Scientist: A glutamate on a loop of our target, a DUF4468 domain-containing protein, meets an arginine, a tyrosine and a leucine of the starting nanobody. Here are both chains, numbered sequentially rather than by an antibody scheme.

Target: MKHLILLLLPLAIYNEAAAQKKLKMDVIKESGDTIWSTSEQRIYIQAGGPKAVGDYLKTTVLKTKAGYSLGLEIQTGRTNTFTIGRGAAADIELIDGTIVTLQSNSDNASRISRLNYGCYIFAYYRVDAGAFKQLQASPVKMIRIHASIGNMDYQIREKFSEAIQEQLIRISQKE

Starting nanobody: QVQLQESGGGLVQPGGSLRLSCAASGTEFVKTTMGWYRQAPGKERELVASIIASVLEKYAESVEGRFTISRDNVKNTLYLQMNSLKPEDTAMYYCRDFKSDSWGQGTQVTVSS

In silico complex, binder last:
């Protein structure tokens, strides 16, 4: 009875916290493959200037039978295009001082948005078992994205610091 | 609305190769899960290959090792490289975006001696 209660309490606490964010499941009917994804969460916002959009960083997490991936969507007020190549790093500095380095799963190019006079890019980064353990154990302090235009650094405010941790815990409970 | 257009089909001899293209618009291409289907005369449409969320490629057993699905996120184009083609690969080939359930108009592949 005691060890069952211990196993359920941490999961129940995290499930309740994450229950405010809807998970999505997509199924490829012909193969039966499932794709679980979290809602996108904006974890960085910086207001733009006159006639320029601000910067943001949004996160999502995917779970498939191949494992976990972290999706990062980046908007910048620049109009110059850039790329995040396969194997390009994302360095995630945790509040506990650990740095978790992930690599992009694919070659990605930014697109210019005429509506907001900015540029945006999306990339998936693989989250292996070691990275999963570290990312779920500590809130995030800073994210550095390696791109063709150099590094882009995002200091994560305290109110957003647990976003990736919560996304990973919530989605890990799905088969 | 998502729009898909296939190209690259044609007549080819057994053992030959073709590369199909699917140009996509009206969607955030990098986030898509897409696939190639084929339909031979008198048969049901079947999934040939899929690329799941840019992280996982899957193939029908009949084409594994001969066909390769890929994507170009700069050009917003899905590809199917078909090698070692056989007469039984003769079909109309369609690309599909699973999220929107959108289909292209198809491109004919004919493999005959």
């Amino acid at each position: 009875m005691k060890h069952l209660i211990l196993l359920l309490l941490p999961l129940a606490i995290y499930n309740e916290a994450a229950a405010q964010k809807k998970l999505k499941m997509d199924v490829i009917k012909e193969s039966g493959d499932t794709i679980w994804s979290t809602s996108e969460q904006r974890i960085y916002i910086q207001a733009g200037g006159p006639k320029a959009v601000g910067d943001y960083l949004k996160t999502t997490v995917l779970k498939t039978k191949a494992g976990y991936s972290l999706g990062l969507e980046i908007q910048t007020g620049r109009t110059n295009t850039f790329t995040i190549g396969r194997g390009a790093a994302a360095d995630i500095e945790l509040i506990d001082g650990t740095i978790v380095t992930l690599q992009s799963n694919s070659d990605n190019a930014s697109r210019i948005s005429r509506l907001n006079y900015g540029c945006y890019i999306f990339a998936y980064y693989r989250v292996d078992a070691g990275a999963f353990k570290q990312l779920q154990a500590s809130p995030v302090k800073m994210i550095r994205i390696h791109a063709s235009i150099g590094n882009m650094d995002y200091q994560i405010r305290e109110k957003f610091s647990e976003a990736i941790q919560e996304q990973l815990i919530r989605i890990s409970q799905k088969e | 609305q998502v729009q898909l257009q296939e190209s690259g089909g044609g007549l080819v001899q057994p053992g030959g190769s073709l590369r199909l293209s699917c140009a996509a618009s009206g969607t955030e291409f990098v986030k898509t899960t897409m696939g190639w289907y084929r339909q031979a005369p008198g048969k049901e449409r079947e999934l040939v290959a899929s690329i799941i969320a840019s992280v996982l490629e899957k193939y029908a057993e009949s084409v594994e090792g001969r066909f390769t699905i890929s994507r170009d996120n700069v050009k917003n184009t899905l590809y199917l490289q078909m090698n070692s083609l056989k007469p039984e690969d003769t079909a109309m080939y369609y690309c599909r975006d699973f999220k929107s359930d959108s289909w292209g108009q198809g491109t004919q592949v004919t493999v005959s001696s």

Colleague: That is the target's Glu30. Every structure and outcome here is computed, with no binding measurements behind it. Each variant mutates the reference, meaning the best nanobody so far, and is compared with it.

Scientist: Is a variant with threonine 33 to serine, serine 50 to glutamine and valine 55 to threonine likely to gain or lose affinity?

Colleague: Likely to lose a great deal. In the reference, Thr33 rests on the target's Ile28, Ser50 grazes it, and Val55 lies against the target's Tyr124. The variant has no reliable modelled placement, and no single mutation can be blamed.

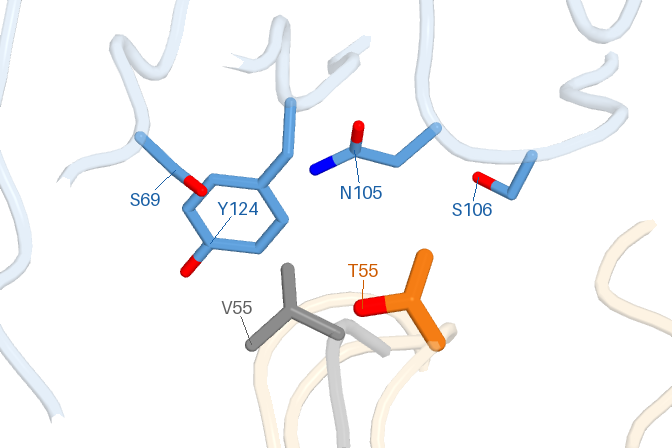
Valine 55 to threonine, overlaid on the reference pose, with the old side chain gray, the new one orange and target residues, including Asn105 and Tyr124, blue. These views use one predicted model apiece and draw its polar contacts as dashes; the text goes by what most predictions agree on, which may be fewer bonds.

Scientist: If we make isoleucine 52 to valine, alanine 53 to threonine and phenylalanine 98 to tyrosine, do we lose affinity?

Colleague: Yes, predicted affinity falls. Ile52 in CDR2 sits against the target's Ile28, Asp33 and Ile35, Ala53 skims its Leu62 and Tyr124, and Phe98 in CDR3 also covers Ile28. Smaller or more polar groups may suit this largely oily surface poorly, though the variant's position is uncertain.

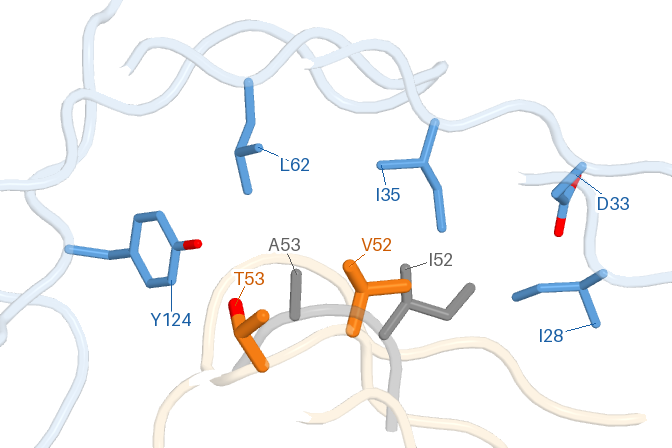
Isoleucine 52 to valine and alanine 53 to threonine, with target Ile28, Ile35, Leu62 and Tyr124.

Scientist: What is the expected outcome of isoleucine 52 to proline?

Colleague: Probably much weaker binding, with no dependable pose. Proline plausibly gives up the hydrophobic contact with the target's Ile28 and Ile35, and its ring may also distort the CDR2 backbone.

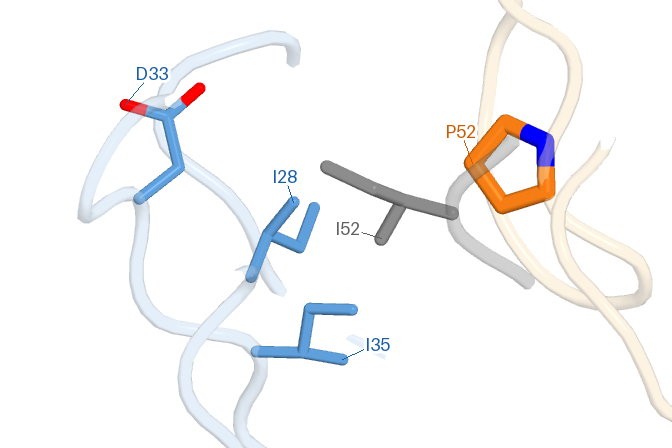
Isoleucine 52 to proline, with target Ile28, Asp33 and Ile35.

Scientist: Would alanine 53 to valine, valine 55 to serine and phenylalanine 98 to leucine gain or lose affinity?

Colleague: They are predicted to lose it. The mutations add bulk near the target's Leu62 and shrink the side chains that meet its Tyr124 and Ile28. Without a trustworthy pose, the cause stays open.

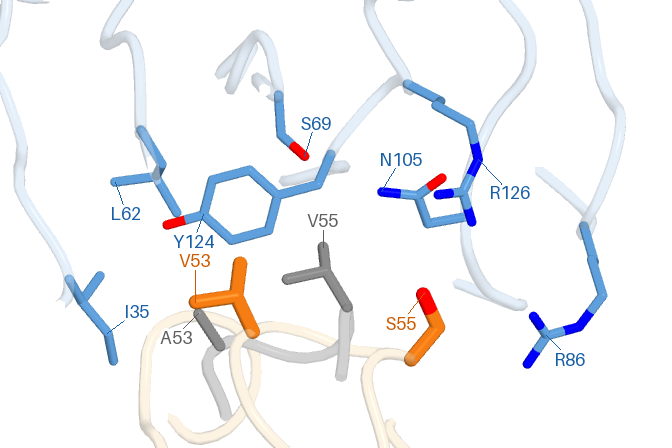
Valine 55 to serine and alanine 53 to valine, with target Leu62, Asn105 and Tyr124.

Scientist: Does arginine 96 to serine cost us affinity?

Colleague: Yes, modelled affinity drops. Arg96 in CDR3 forms a salt bridge with the target's Glu30. The variant cannot be placed with confidence, but a short, neutral serine presumably cannot replace that charge pairing.

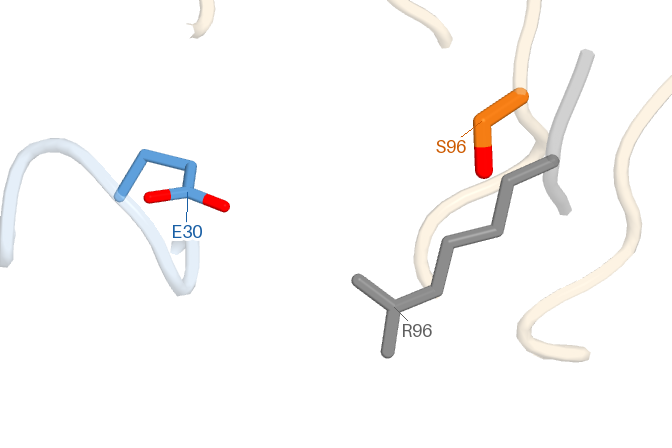
Arginine 96 to serine, with target Glu30.

Scientist: What should we expect from lysine 58 to threonine with phenylalanine 98 to aspartate?

Colleague: Diminished binding is predicted. Lys58 pairs with the target's Asp33, which threonine hardly reaches. Asp98 trades contact with the target's Ile28 for a negative charge near Glu30, and that glutamate loses its bonds to the nanobody's Tyr37 and Arg96. Repulsion may contribute, but the two mutations are not separated here.

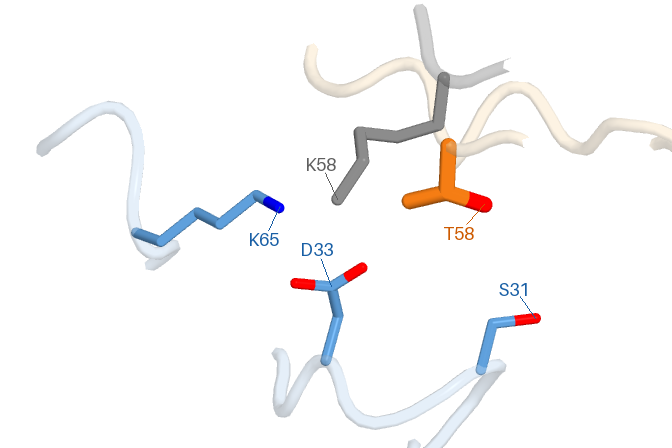
Lysine 58 to threonine, with target Ser31, Asp33 and Lys65.

Scientist: Is leucine 56 to isoleucine a likely gain or loss?

Colleague: Likely neither; predicted affinity holds. Contact shifts along a target loop from Lys65 and Ala66 to Thr64 and Ala66, apparently an even trade between similar side chains. The starting nanobody remains the reference.

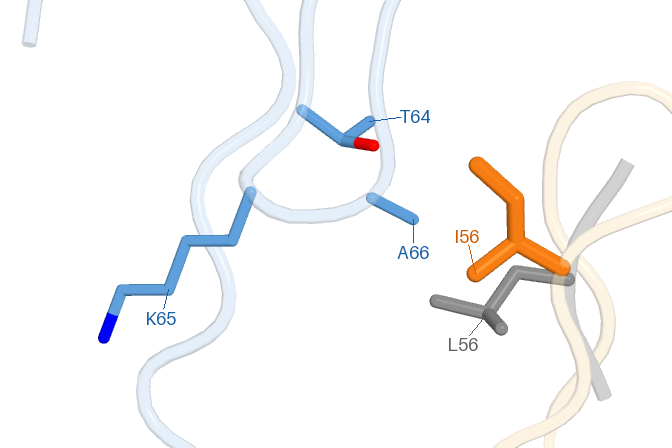
Leucine 56 to isoleucine, with target Thr64, Lys65 and Ala66.

Scientist: If we make lysine 31 to leucine, serine 50 to aspartate and serine 54 to glutamate, do we lose affinity?

Colleague: Yes, predicted affinity falls sharply, and no clear pose emerges. Lys31 in CDR1 bridges to the target's Glu40 and Glu73 while lying along its Phe122, and leucine cannot form salt bridges. The serines, beside the target's Ile28 and Tyr124, become acids, which may be costly to bury. Any of these could contribute.

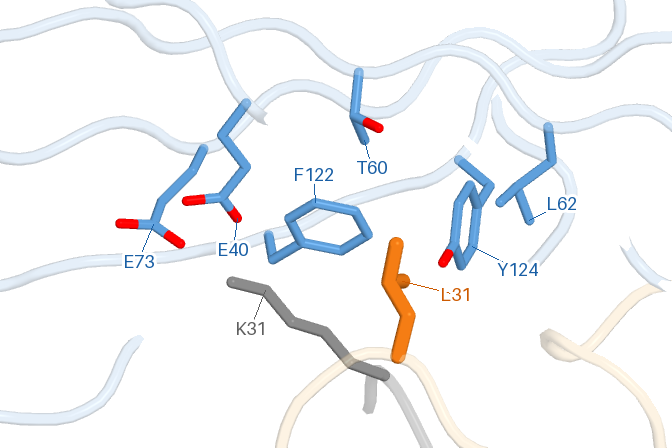
Lysine 31 to leucine, overlaid on the reference pose, with target Glu40, Glu73 and Phe122.

Scientist: What is expected of serine 54 to phenylalanine with phenylalanine 98 to tyrosine?

Colleague: Greatly diminished binding is the prediction. Ser54 sits against the target's Tyr124, where a ring may not fit, and Tyr98 adds a hydroxyl to the ring that covers the target's Ile28. With the variant's placement unresolved, both explanations are tentative.

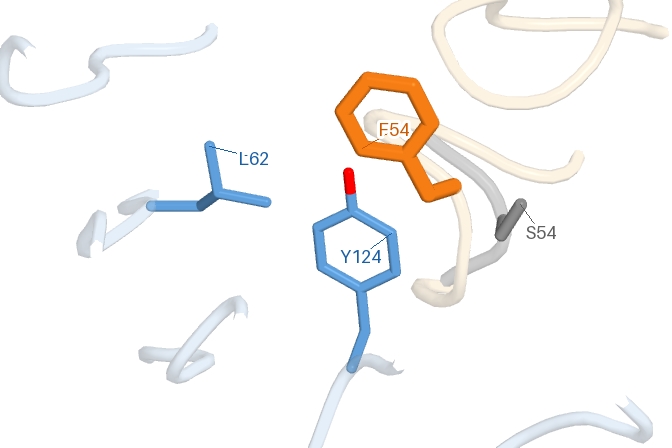
Serine 54 to phenylalanine, with target Leu62 and Tyr124.

Scientist: Should arginine 96 to glycine gain or lose affinity?

Colleague: It is expected to lose affinity. Like serine, glycine removes the positive partner of the target's Glu30 and leaves the pose uncertain, which strengthens the inference that this salt bridge matters.

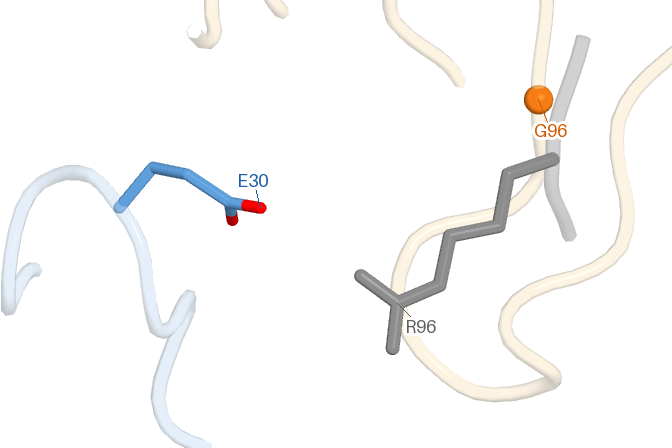
Arginine 96 to glycine, with target Glu30.

Scientist: Do we lose affinity with glutamate 28 to aspartate and leucine 56 to tyrosine?

Colleague: No, we are predicted to gain it, and this becomes the reference. Asp28 still lies near the like charge of the target's Glu73, but adds a salt bridge to its Arg111 and a hydrogen bond to its Tyr120. Where leucine meets the target's Lys65 and Ala66, Tyr56 spreads across Ala66, Gly67 and Arg126 and hydrogen-bonds to the Tyr68 backbone. Nearby, the nanobody's Ala53 settles onto the target's Leu62. Either mutation, or both, could account for the gain.

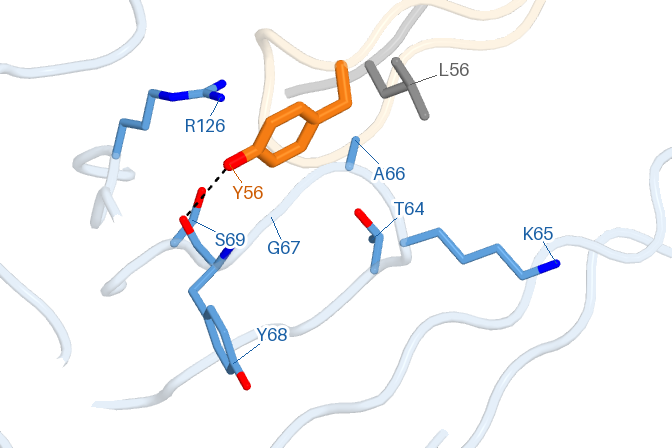
Leucine 56 to tyrosine, with target Ala66, Gly67, Tyr68 and Arg126.

Scientist: What is the expected outcome of phenylalanine 98 to isoleucine?

Colleague: Probably improved binding, so Ile98 joins the reference. Both side chains lean on the target's Ile28, so the contacts alone don't explain it. A compact, branched group may simply fit there better.

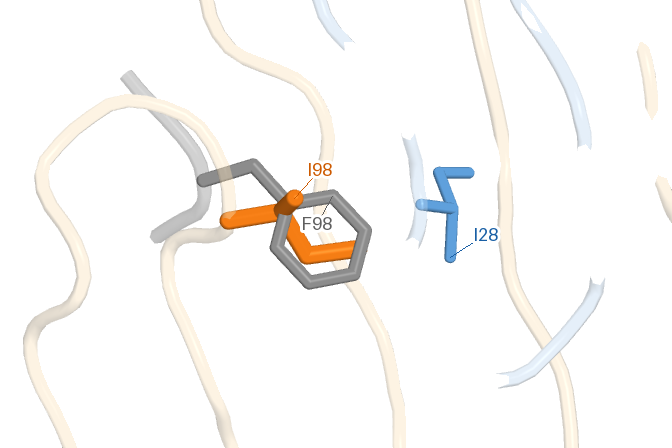
Phenylalanine 98 to isoleucine, with target Ile28.

Scientist: Is lysine 58 to threonine, on its own, likely to gain or lose affinity?

Colleague: A loss is predicted. Lysine lies along the target's Asp33 and pairs with its charge, while threonine only brushes it. Leaving that aspartate without its partner seems to be the cost.

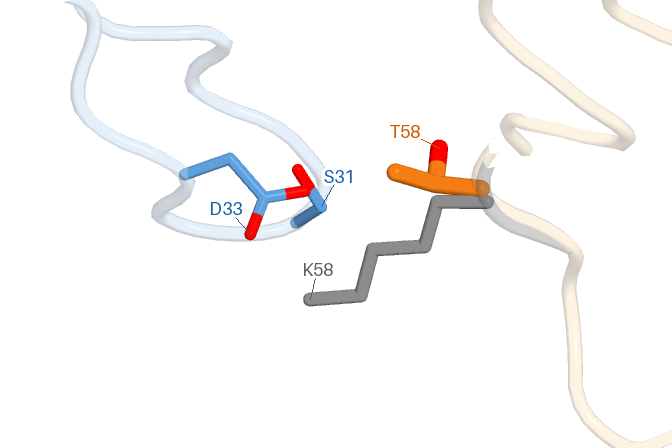
Lysine 58 to threonine, with target Ser31 and Asp33.

Scientist: If we combine alanine 53 to valine, lysine 58 to threonine and lysine 99 to leucine, do we lose affinity?

Colleague: No, computed affinity rises, and all three enter the reference. Val53 keeps alanine's contact with the target's Leu62 and Tyr124, though a backbone hydrogen bond to its Asn105 goes. Leu99 rests on the target's Asp26, which lysine scarcely meets. Thr58 again gives up the salt bridge, but now the nanobody's Tyr56 hydrogen-bonds to the target's Asp33, perhaps compensating. Since Thr58 alone is unfavorable, the benefit probably depends on one or both of its companions.

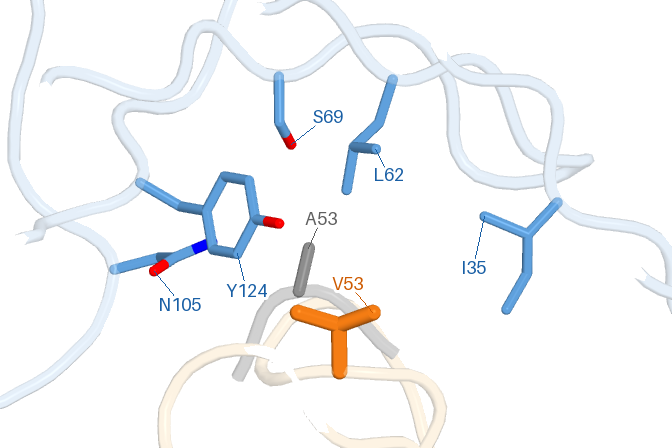
Alanine 53 to valine, with target Leu62, Asn105 and Tyr124.

Scientist: What should follow from isoleucine 52 to threonine with valine 53 to isoleucine?

Colleague: Much weaker predicted binding, with no settled pose. Threonine brings a hydroxyl to the position facing the target's Ile28 and Ile35, and isoleucine may overfill the space by its Leu62 and Tyr124. Their effects can't be told apart.

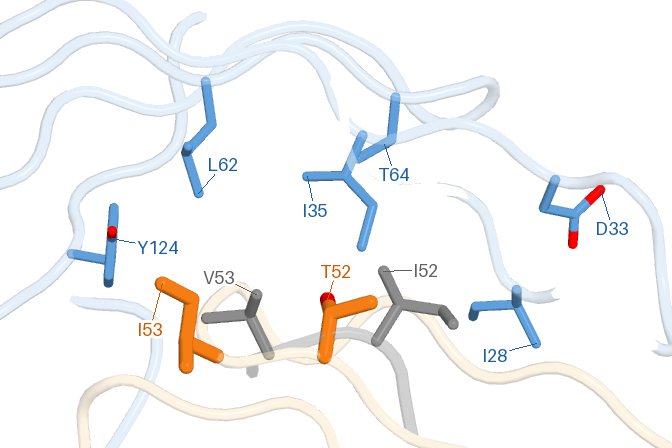
Valine 53 to isoleucine and isoleucine 52 to threonine, with target Ile28, Ile35, Leu62 and Tyr124.

Scientist: Would serine 54 to glutamine with leucine 99 to valine gain or lose affinity?

Colleague: The pair is predicted to lose it. Serine makes only glancing contact, whereas Gln54 hydrogen-bonds to the target's Asn105, Ser106 and Asn108 and reaches its Tyr124. But Val99 lets go of the target's Asp26 and, amid other shifts, the nanobody's Asp28 loses its salt bridge to Arg111. New hydrogen bonds have to replace bonds to water, so they may not repay those losses.

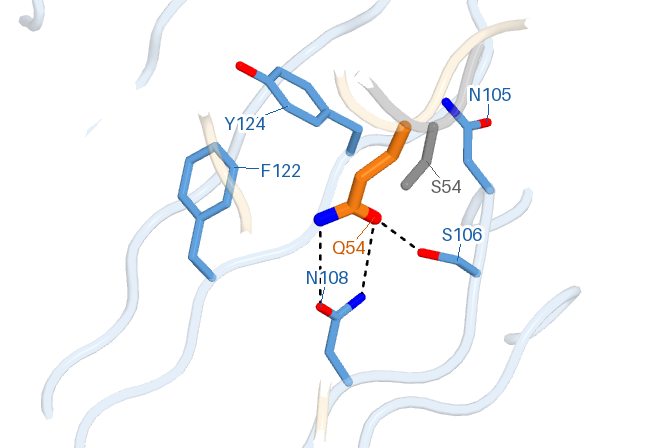
Serine 54 to glutamine, with target Asn105, Ser106, Asn108 and Tyr124.

Scientist: Does affinity fall with valine 30 to leucine and arginine 96 to methionine?

Colleague: Yes, the predicted fall is steep. Leu30 keeps valine's contact with the target's Phe122 and extends to its Arg111, which no longer pairs with the nanobody's Asp28. Met96 abandons the target's Glu30 and finds no lasting partner. That fits the other Arg96 mutations, though Leu30 may share the blame.

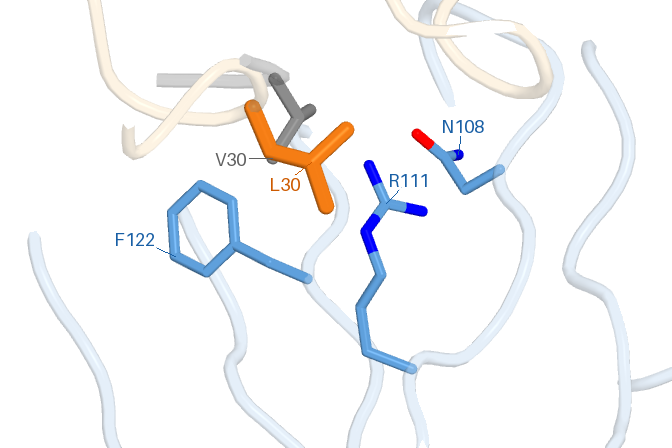
Valine 30 to leucine, with target Asn108, Arg111 and Phe122.

Scientist: Which design comes out best overall?

Colleague: The one carrying Asp28, Val53, Tyr56, Thr58, Ile98 and Leu99. It is predicted to bind far better than the start, with a confidently modelled interface.

Its sequence is: QVQLQESGGGLVQPGGSLRLSCAASGTDFVKTTMGWYRQAPGKERELVASIIVSVYETYAESVEGRFTISRDNVKNTLYLQMNSLKPEDTAMYYCRDILSDSWGQGTQVTVSS

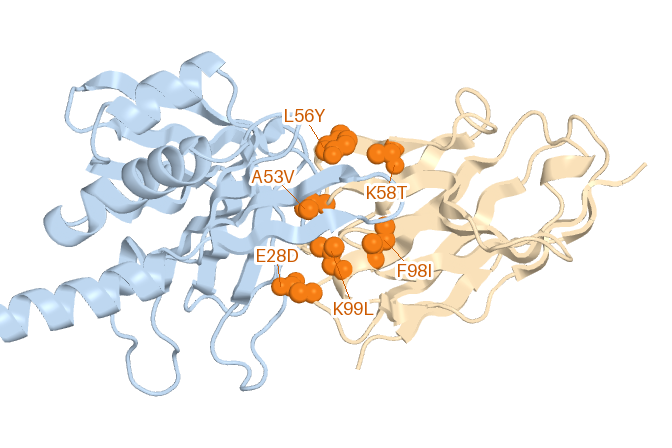
The final complex, with the target pale blue, the nanobody pale orange and side chains that differ from the start as orange spheres.

Scientist: So what does this target want from a binder?

Colleague: The predictions favor hydrophobic contact on its strands, together with matched charges. The target's Glu30 takes an arginine at binder position 96, supported by framework Tyr37 and Leu47. Its Glu40 and Glu73 pair with a lysine at 31, and its Arg111 with an aspartate at 28.

For the nonpolar surface, they favor isoleucines at 52 and 98 alongside Thr33 over the target's Ile28, valine at 53 against its Leu62 and Tyr124, and valine at 30 on its Phe122. Tyrosine at 56 covers the target loop around Ala66, and leucine at 99 meets its Asp26. Of the retained mutations, only Ile98 shows a benefit on its own.

They argue against replacing Arg96, putting proline at 52, or removing Lys58 without another partner for the target's Asp33. More tentatively, because these come in combinations, avoid losing Lys31, shrinking Ile52 or Val55 or making them polar, enlarging Ser54, and placing an acid near the target's Glu30.